# Reading a minibinder interface on an SRPBCC family protein

The target, an SRPBCC family protein from leotiomyceta: MVLEVISSVTEIVNVPIGEVWAVISSFGCERLWFPDMKSVDLKGYGIGSVRTYVFHEPGRIAWERLDYVDVENHVVRFAVFRNDLLTESVGTMKLKALDEGRTAFTWTAEVDLPEGLTKAQLQKELDPMFRGLIHAVAEAVKT

The starting binder, a helical design of 83 residues: SHAIVLAYYKLQGKPKEEILKAQIAVADQLIAKAKDEDARDLLKVQRAQLRLRELYASGKDYDKEYDELMKLHEEYEEKQAAQ

Predicted structure:
Amino acid sequence: MVLEVISSVTEIVNVPIGEVWAVISSFGCERLWFPDMKSVDLKGYGIGSVRTYVFHEPGRIAWERLDYVDVENHVVRFAVFRNDLLTESVGTMKLKALDEGRTAFTWTAEVDLPEGLTKAQLQKELDPMFRGLIHAVAEAVKT
Amino acid sequence: SHAIVLAYYKLQGKPKEEILKAQIAVADQLIAKAKDEDARDLLKVQRAQLRLRELYASGKDYDKEYDELMKLHEEYEEKQAAQ
């Protein structure tokens, strides 16, 4: 398995970094912001815990293992598996404060790219998905 | 899992149930060839997921398959945690 960076999108959100961090670091509460999510089951806690995401679309189920959290630098890394658009992959969310009210939110996916599939093909699917997810987090803060 | 993902992209634009049936066929071939128990077990979970999605796309009842998928996933994760 060789992981390659396939997508790395950065969006500026008009939300203070502490509020964005409160949402993305609340492991097991993703139903509050993740689109179409029906439920989240969390097994374990801390590093090595696994979130099972069940979506309203039946059979759309994803599993994420929490691999790394850096509170000081606002980094979360997780392994994603059993996805029909991706082979096994690693996601990284990183936040950087631009000022008191704005956050640069970067979502990076490293993917074991199947032979015969180009980076550009997969990136075309992933980039808009991550931009949408970043803004979904930002919207959840406002409520 | 590479071949399952590739089937999606090769058939992109086709009806969803046609894509899912092709992915299930790939999964079945991979399961039949798998020599490693962990790889076979993972493929069985992936196949169950694809089957559930296929039933939904086809407008068929999927409640039983949902329960079986969740059970298979839990069994796989427990086995991995014990290793």

The site is mostly loops. The binder's first helix lies against target residues Leu85 to Thr87 and Pro114 to Leu117, reaching Glu125 on a target helix. Its third helix covers the target loop from Glu57 to Gly59, and its fourth meets the target's Ile61, Trp63 and Arg82. All structures and binding effects here are computed, not measured.

## The Pro58 loop and the rim

We begin with tyrosine 62 to lysine, in a binder loop where the ring rests on target Pro58. Should this edit be adopted, the target is predicted to be held about equally tightly. The lysine finds no lasting partner, which suggests the ring's contact is dispensable. The starting design remains the running best.

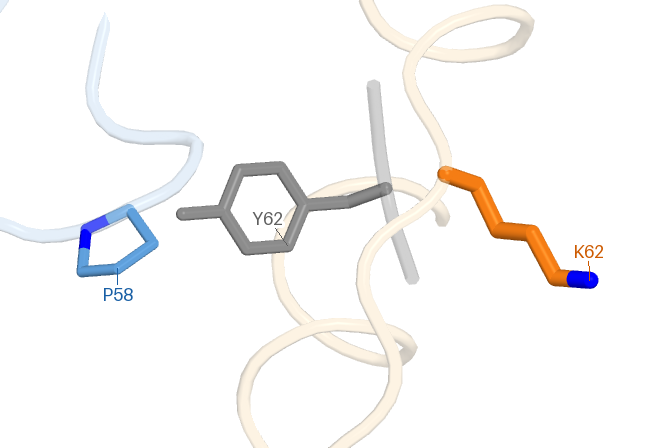
Tyrosine 62 to lysine beside target Pro58, with the old side chain gray, the new one orange and target residues blue. The close-ups each come from a single predicted structure, whose polar contacts are dashed; a bond that most other predictions lack is treated as absent in the text.

Round two changes leucine 52 to valine in the third helix, where the leucine lies against target Pro58 and Gly59. In the predictions, this variant performs far better than the running best, and Val52 is carried forward. Valine touches the same residues, so the contacts alone don't explain the gain. Perhaps a shorter side chain lets the helix seat more comfortably against the loop.

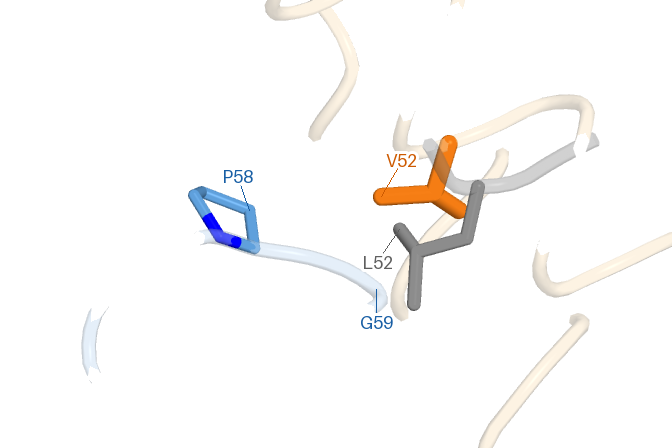
Leucine 52 to valine, with target Pro58 and Gly59.

On the same helix, leucine 42 to serine replaces a side chain leaning on target Arg82. The predicted affinity comes out about even, and the leucine stays. Serine only grazes the arginine, so this packing seems to contribute little.

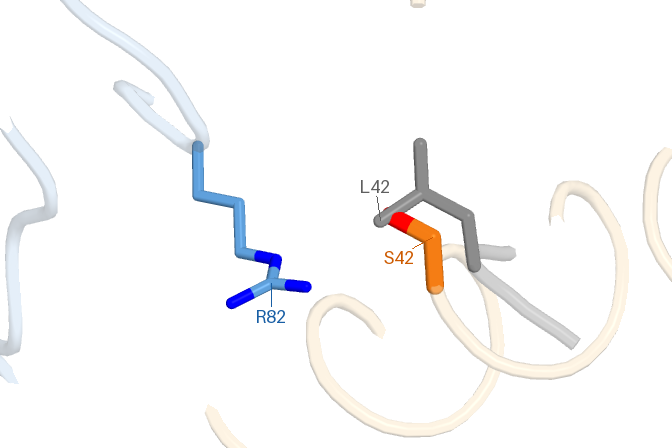
Leucine 42 to serine, with target Arg82.

Next is serine 1 to glycine at the binder's amino terminus, which just brushes target Thr87. The edit is expected to make no real difference to binding and is left behind. Glycine is similarly detached, and there was probably little to lose.

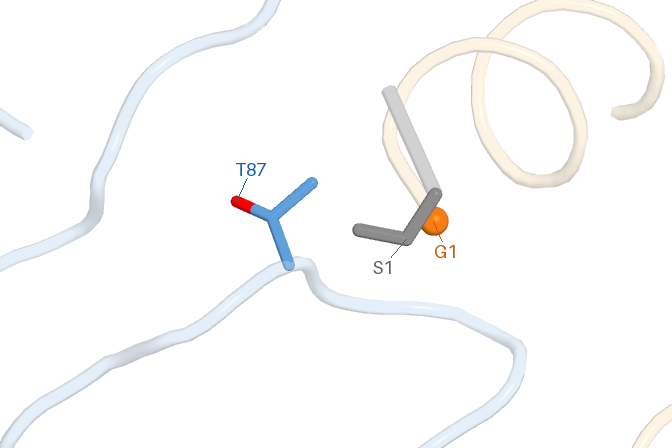
Serine 1 to glycine, with target Thr87.

Tyrosine 76 to aspartate replaces a fourth-helix ring resting against target Arg82. In modelled binding, it roughly ties with the running best, which keeps its tyrosine. The aspartate forms a salt bridge with that arginine, apparently a fair trade for the packing.

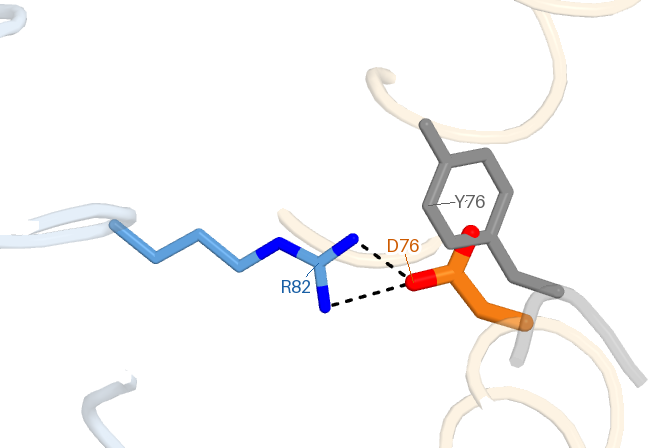
Tyrosine 76 to aspartate, with target Arg82.

Round six tries serine 1 to arginine, again at the glancing contact with target Thr87. Grafting this onto the running best loosens its predicted grip, so the serine stays. The arginine packs against target Glu88 and forms a salt bridge with it, which leaves the loss unexplained. An exposed ion pair may not repay the cost of ordering a flexible terminus.

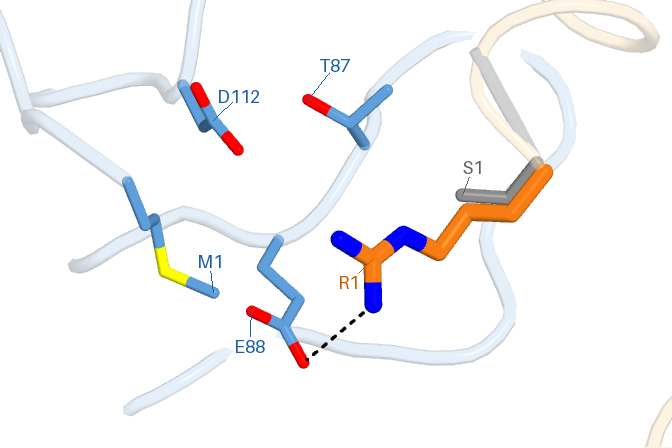
Serine 1 to arginine, with target Met1, Thr87, Glu88 and Asp112.

## The helix bearing Glu125

Isoleucine 19 to arginine alters a position in the binder's second helix that has no persistent target contact. With this edit, the target is expected to be held more tightly, and Arg19 joins the running best. It forms a salt bridge with target Glu125. Binder Tyr9 also gains packing against target Leu122, and both it and binder Gln12 gain backbone-mediated hydrogen bonds to target Gln121. The long, positive side chain plausibly steadies this whole edge.

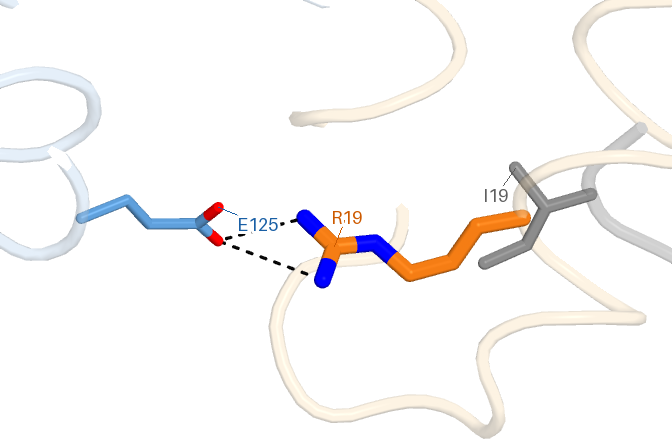
Isoleucine 19 to arginine, with target Glu125.

Arginine 19 to tyrosine then replaces that partner of target Glu125. The variant is predicted to perform worse than the running best, so the arginine remains. Tyrosine makes no stable contact, and the new links to target Gln121 and Leu122 disappear. As with isoleucine, bulk seems no substitute for charge here.

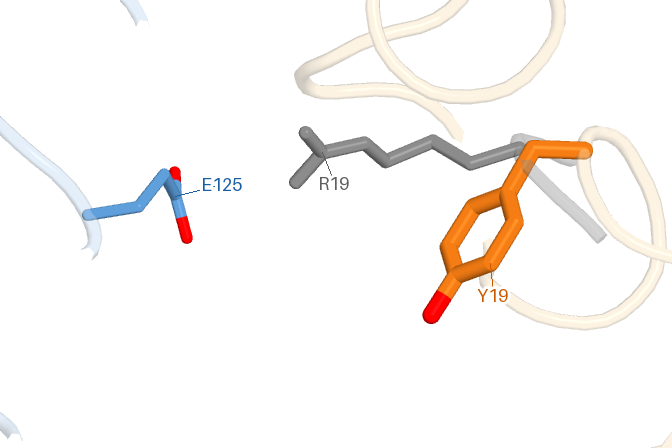
Arginine 19 to tyrosine, with target Glu125.

Tyrosine 9 to phenylalanine edits a first-helix residue that touches target Leu117, Leu122 and Glu125 and hydrogen-bonds to Gln121 and the Leu85 backbone. The computed affinity falls behind the running best, and the tyrosine is retained. Phenylalanine preserves the packing but not those hydrogen bonds, while binder Gln23 and Leu50 let go of target Asp84. Since only a hydroxyl is removed, its bond to the target's Leu85 loop likely helps position the binder.

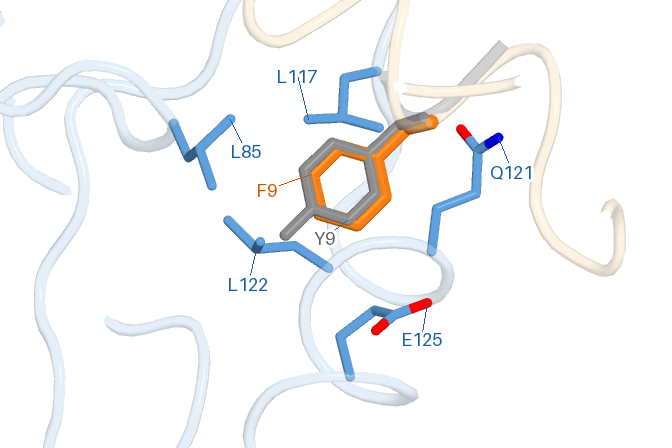
Tyrosine 9 to phenylalanine, with target Leu85, Leu117, Gln121, Leu122 and Glu125.

## Around Glu57, Arg82 and Leu85

Round ten is arginine 53 to glutamine in the third helix. The arginine pairs with target Glu57 and lies against Gly59 and the like-charged Arg60. Predicted binding is essentially unchanged, and the edit is not kept. Glutamine packs against target Gly59 and hydrogen-bonds to its backbone. That bond, with relief from repulsion, may offset the lost salt bridge.

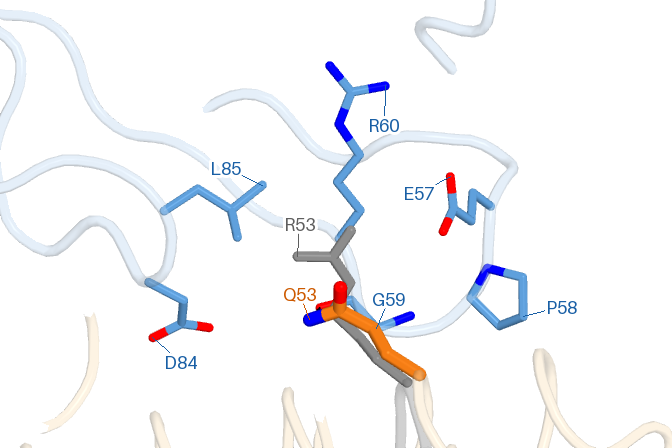
Arginine 53 to glutamine, with target Glu57 to Arg60, Asp84 and Leu85.

A turn further along, tyrosine 56 to aspartate replaces a ring spanning target Glu57 and Pro58. In modelled binding, the advantage goes to the running best, which stands. Aspartate keeps only the proline contact, and the binder's hydrogen bonds to target Gln121 and salt bridge to Glu125 are lost. A short acid offers less surface and may be repelled by target Glu57.

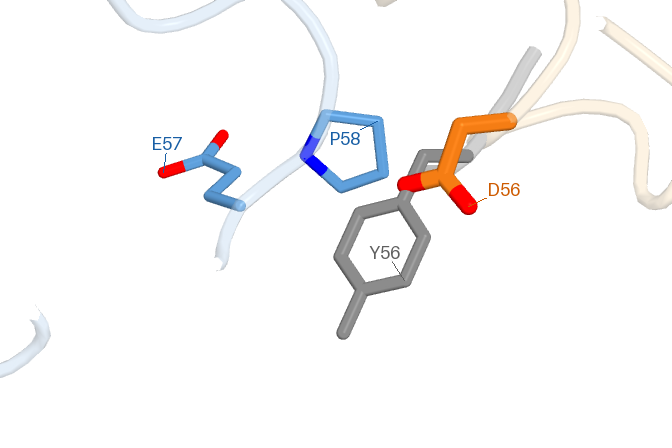
Tyrosine 56 to aspartate, with target Glu57 and Pro58.

In the fourth helix, glutamate 77 to phenylalanine changes a salt-bridge partner of target Arg82. Adding it to the running best weakens the computed grip, and it is set aside. The ring settles against target Lys43, Val50 and Trp63, but that packing apparently cannot make up for the charge pair.

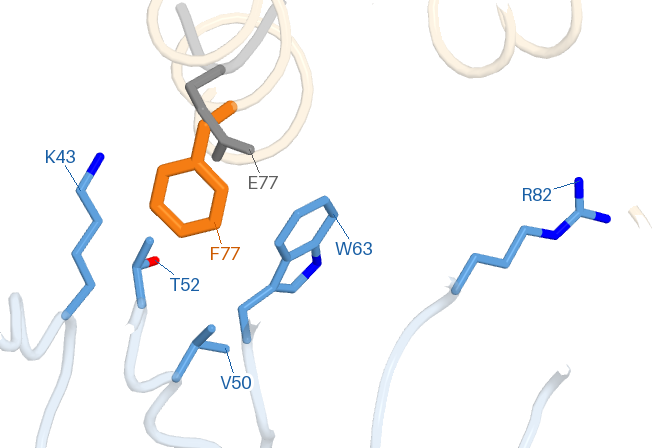
Glutamate 77 to phenylalanine, with target Lys43, Val50, Thr52, Trp63 and Arg82.

Tyrosine 56 to lysine puts a positive charge where the ring covers target Glu57 and Pro58. Were it adopted, the target would be held far more weakly, according to the prediction, so the tyrosine stays. Lysine touches the proline without pairing with the glutamate, and the same links to target Gln121 and Glu125 vanish as with aspartate. With neither charge helping, the missing ring is the likelier cause.

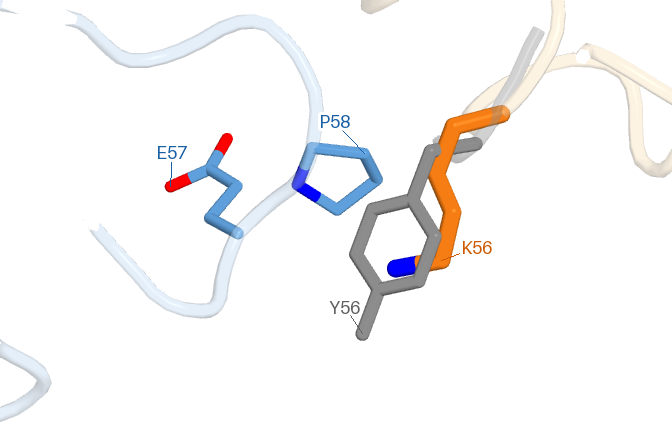
Tyrosine 56 to lysine, with target Glu57 and Pro58.

Back in the first helix, valine 5 to lysine alters a residue nestled among target Leu85, Leu86 and Thr87. The modelled variant performs worse than the running best and is dropped. Lysine reaches target Pro114 and Leu117 and hydrogen-bonds to the Leu85 backbone, while binder Tyr9 loses its own bond there. The lysine may be competing with that tyrosine, as well as bringing charge into a largely nonpolar patch.

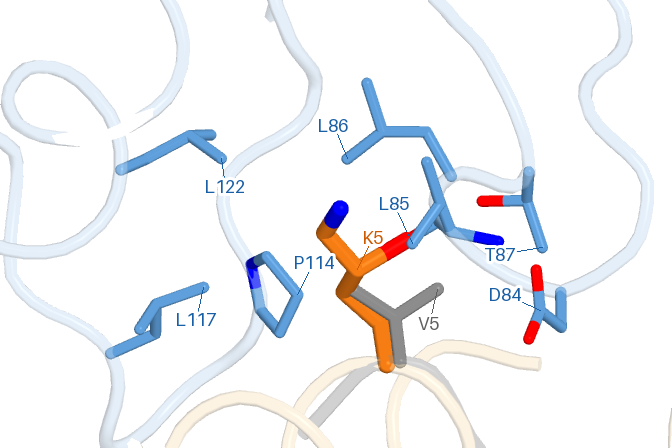
Valine 5 to lysine, with target Asp84 to Thr87, Pro114, Leu117 and Leu122.

Tyrosine 56 to leucine offers an aliphatic side chain in place of the ring on target Glu57 and Pro58. Its predicted affinity comes out far behind, leaving the running best unchanged. Leucine touches the glutamate but loses the proline. Hydrophobicity alone seems insufficient, and all the replacements here fit a need for a broad, flat ring that covers both residues.

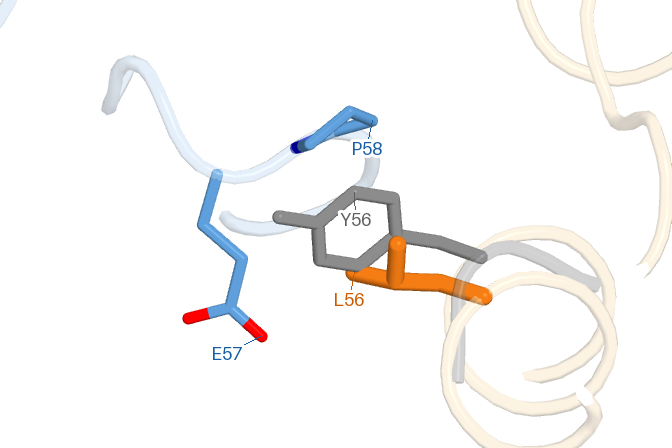
Tyrosine 56 to leucine, with target Glu57 and Pro58.

Glutamate 77 to leucine revisits the salt bridge with target Arg82. The edit is expected to impair binding and is not taken up. Leucine rests on target Trp63, while binder hydrogen bonds to target Leu85 and Gln121 drop away despite new contacts elsewhere. Like phenylalanine, it gives up the ion pair, which is the simplest shared explanation.

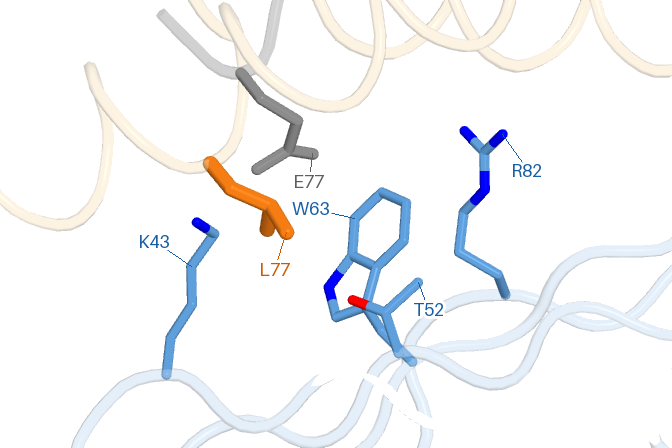
Glutamate 77 to leucine, with target Lys43, Thr52, Trp63 and Arg82.

## The flanks of the site

Glutamine 12 to leucine changes a binder loop residue that hydrogen-bonds to target Glu125 and the Gln121 backbone. The computed comparison favors the running best, which keeps its glutamine. Leucine scarcely reaches the glutamate, and binder Arg19 loses its salt bridge too. The amide probably supports a polar network that a hydrocarbon cannot join.

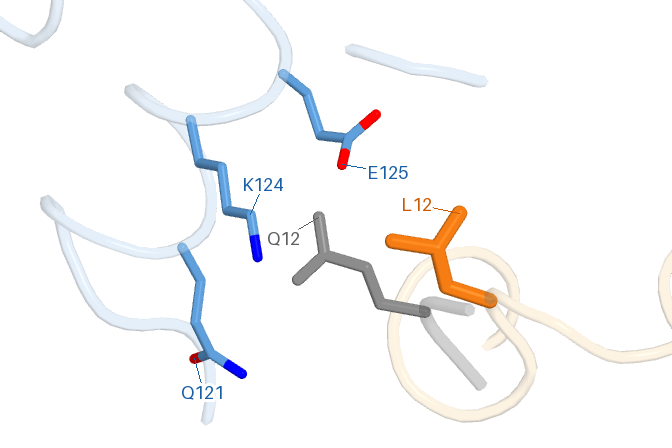
Glutamine 12 to leucine, with target Gln121, Lys124 and Glu125.

Leucine 69 to methionine edits a fourth-helix residue that only skims target Gly59 and Ile61 in the running best. Grafting it in improves the predicted grip, and Met69 is carried forward. Methionine packs against target Gly59, and binder Gln46 gains a hydrogen bond to target Asp84, though other contacts lapse, including binder His73 against target Trp63. The longer, flexible chain may reach the loop more easily, but these shifts leave the cause uncertain.

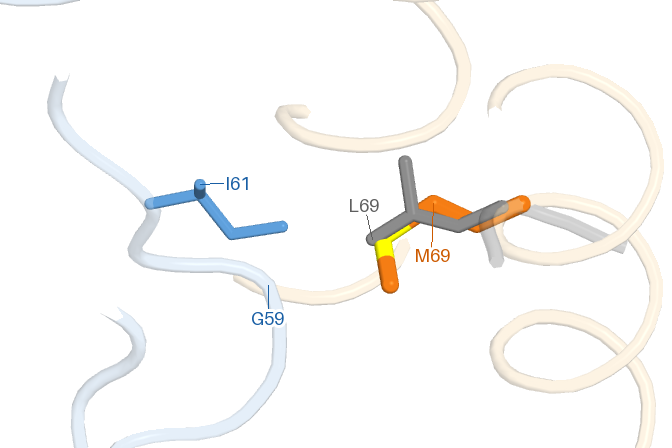
Leucine 69 to methionine, with target Gly59 and Ile61.

Leucine 42 to glutamate places an acid where the leucine leans on target Arg82. With this edit, the target is predicted to be held more weakly, so the leucine remains. Glutamate hardly touches the arginine and forms no salt bridge. Serine was tolerated in an earlier background, so an unpaired charge seems a likelier problem than lost packing.

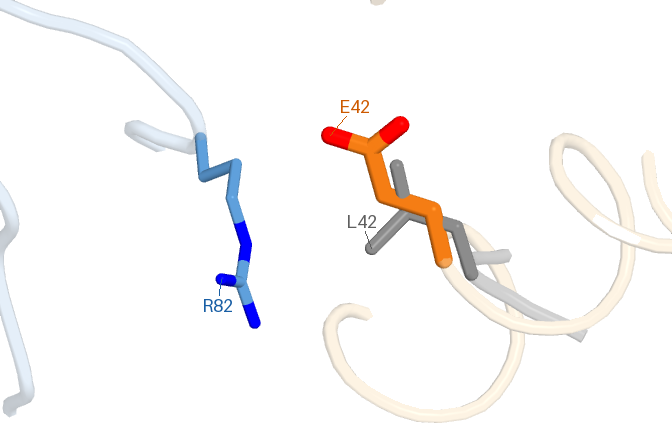
Leucine 42 to glutamate, with target Arg82.

## The interface as a whole

The best design overall combines leucine 52 to valine, isoleucine 19 to arginine and leucine 69 to methionine. It is predicted to bind far better than the start, and its interface is modelled with confidence.

Its sequence: SHAIVLAYYKLQGKPKEERLKAQIAVADQLIAKAKDEDARDLLKVQRAQLRVRELYASGKDYDKEYDEMMKLHEEYEEKQAAQ

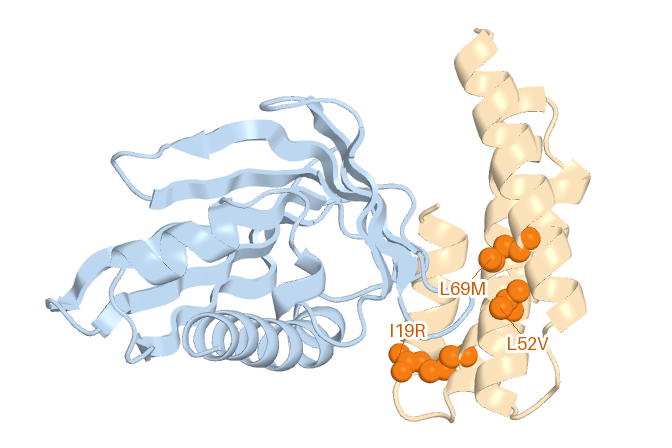
The whole final complex, with the target pale blue, the binder pale orange and side chains that differ from the start as orange spheres.

At the target's Glu57 to Gly59 loop, the predictions favor a close fit of shape: a compact valine at binder position 52, which gives the largest gain, a tyrosine ring at 56 and a flexible methionine at 69. Toward target Leu85 and Glu125, they favor a small nonpolar residue at binder position 5, tyrosine with its hydroxyl at 9, a hydrogen-bonding amide at 12 and a long positive side chain at 19. Opposite target Arg82, they prefer glutamate at binder position 77.

Binder positions 53, 62 and 76 tolerate the replacements tried. The predictions argue against removing the ring at 56, making 12, 19 or 77 hydrophobic, or introducing arginine at 1, lysine at 5 or glutamate at 42. An opposite charge nearby, or even a new salt bridge, does not by itself improve predicted binding to this target.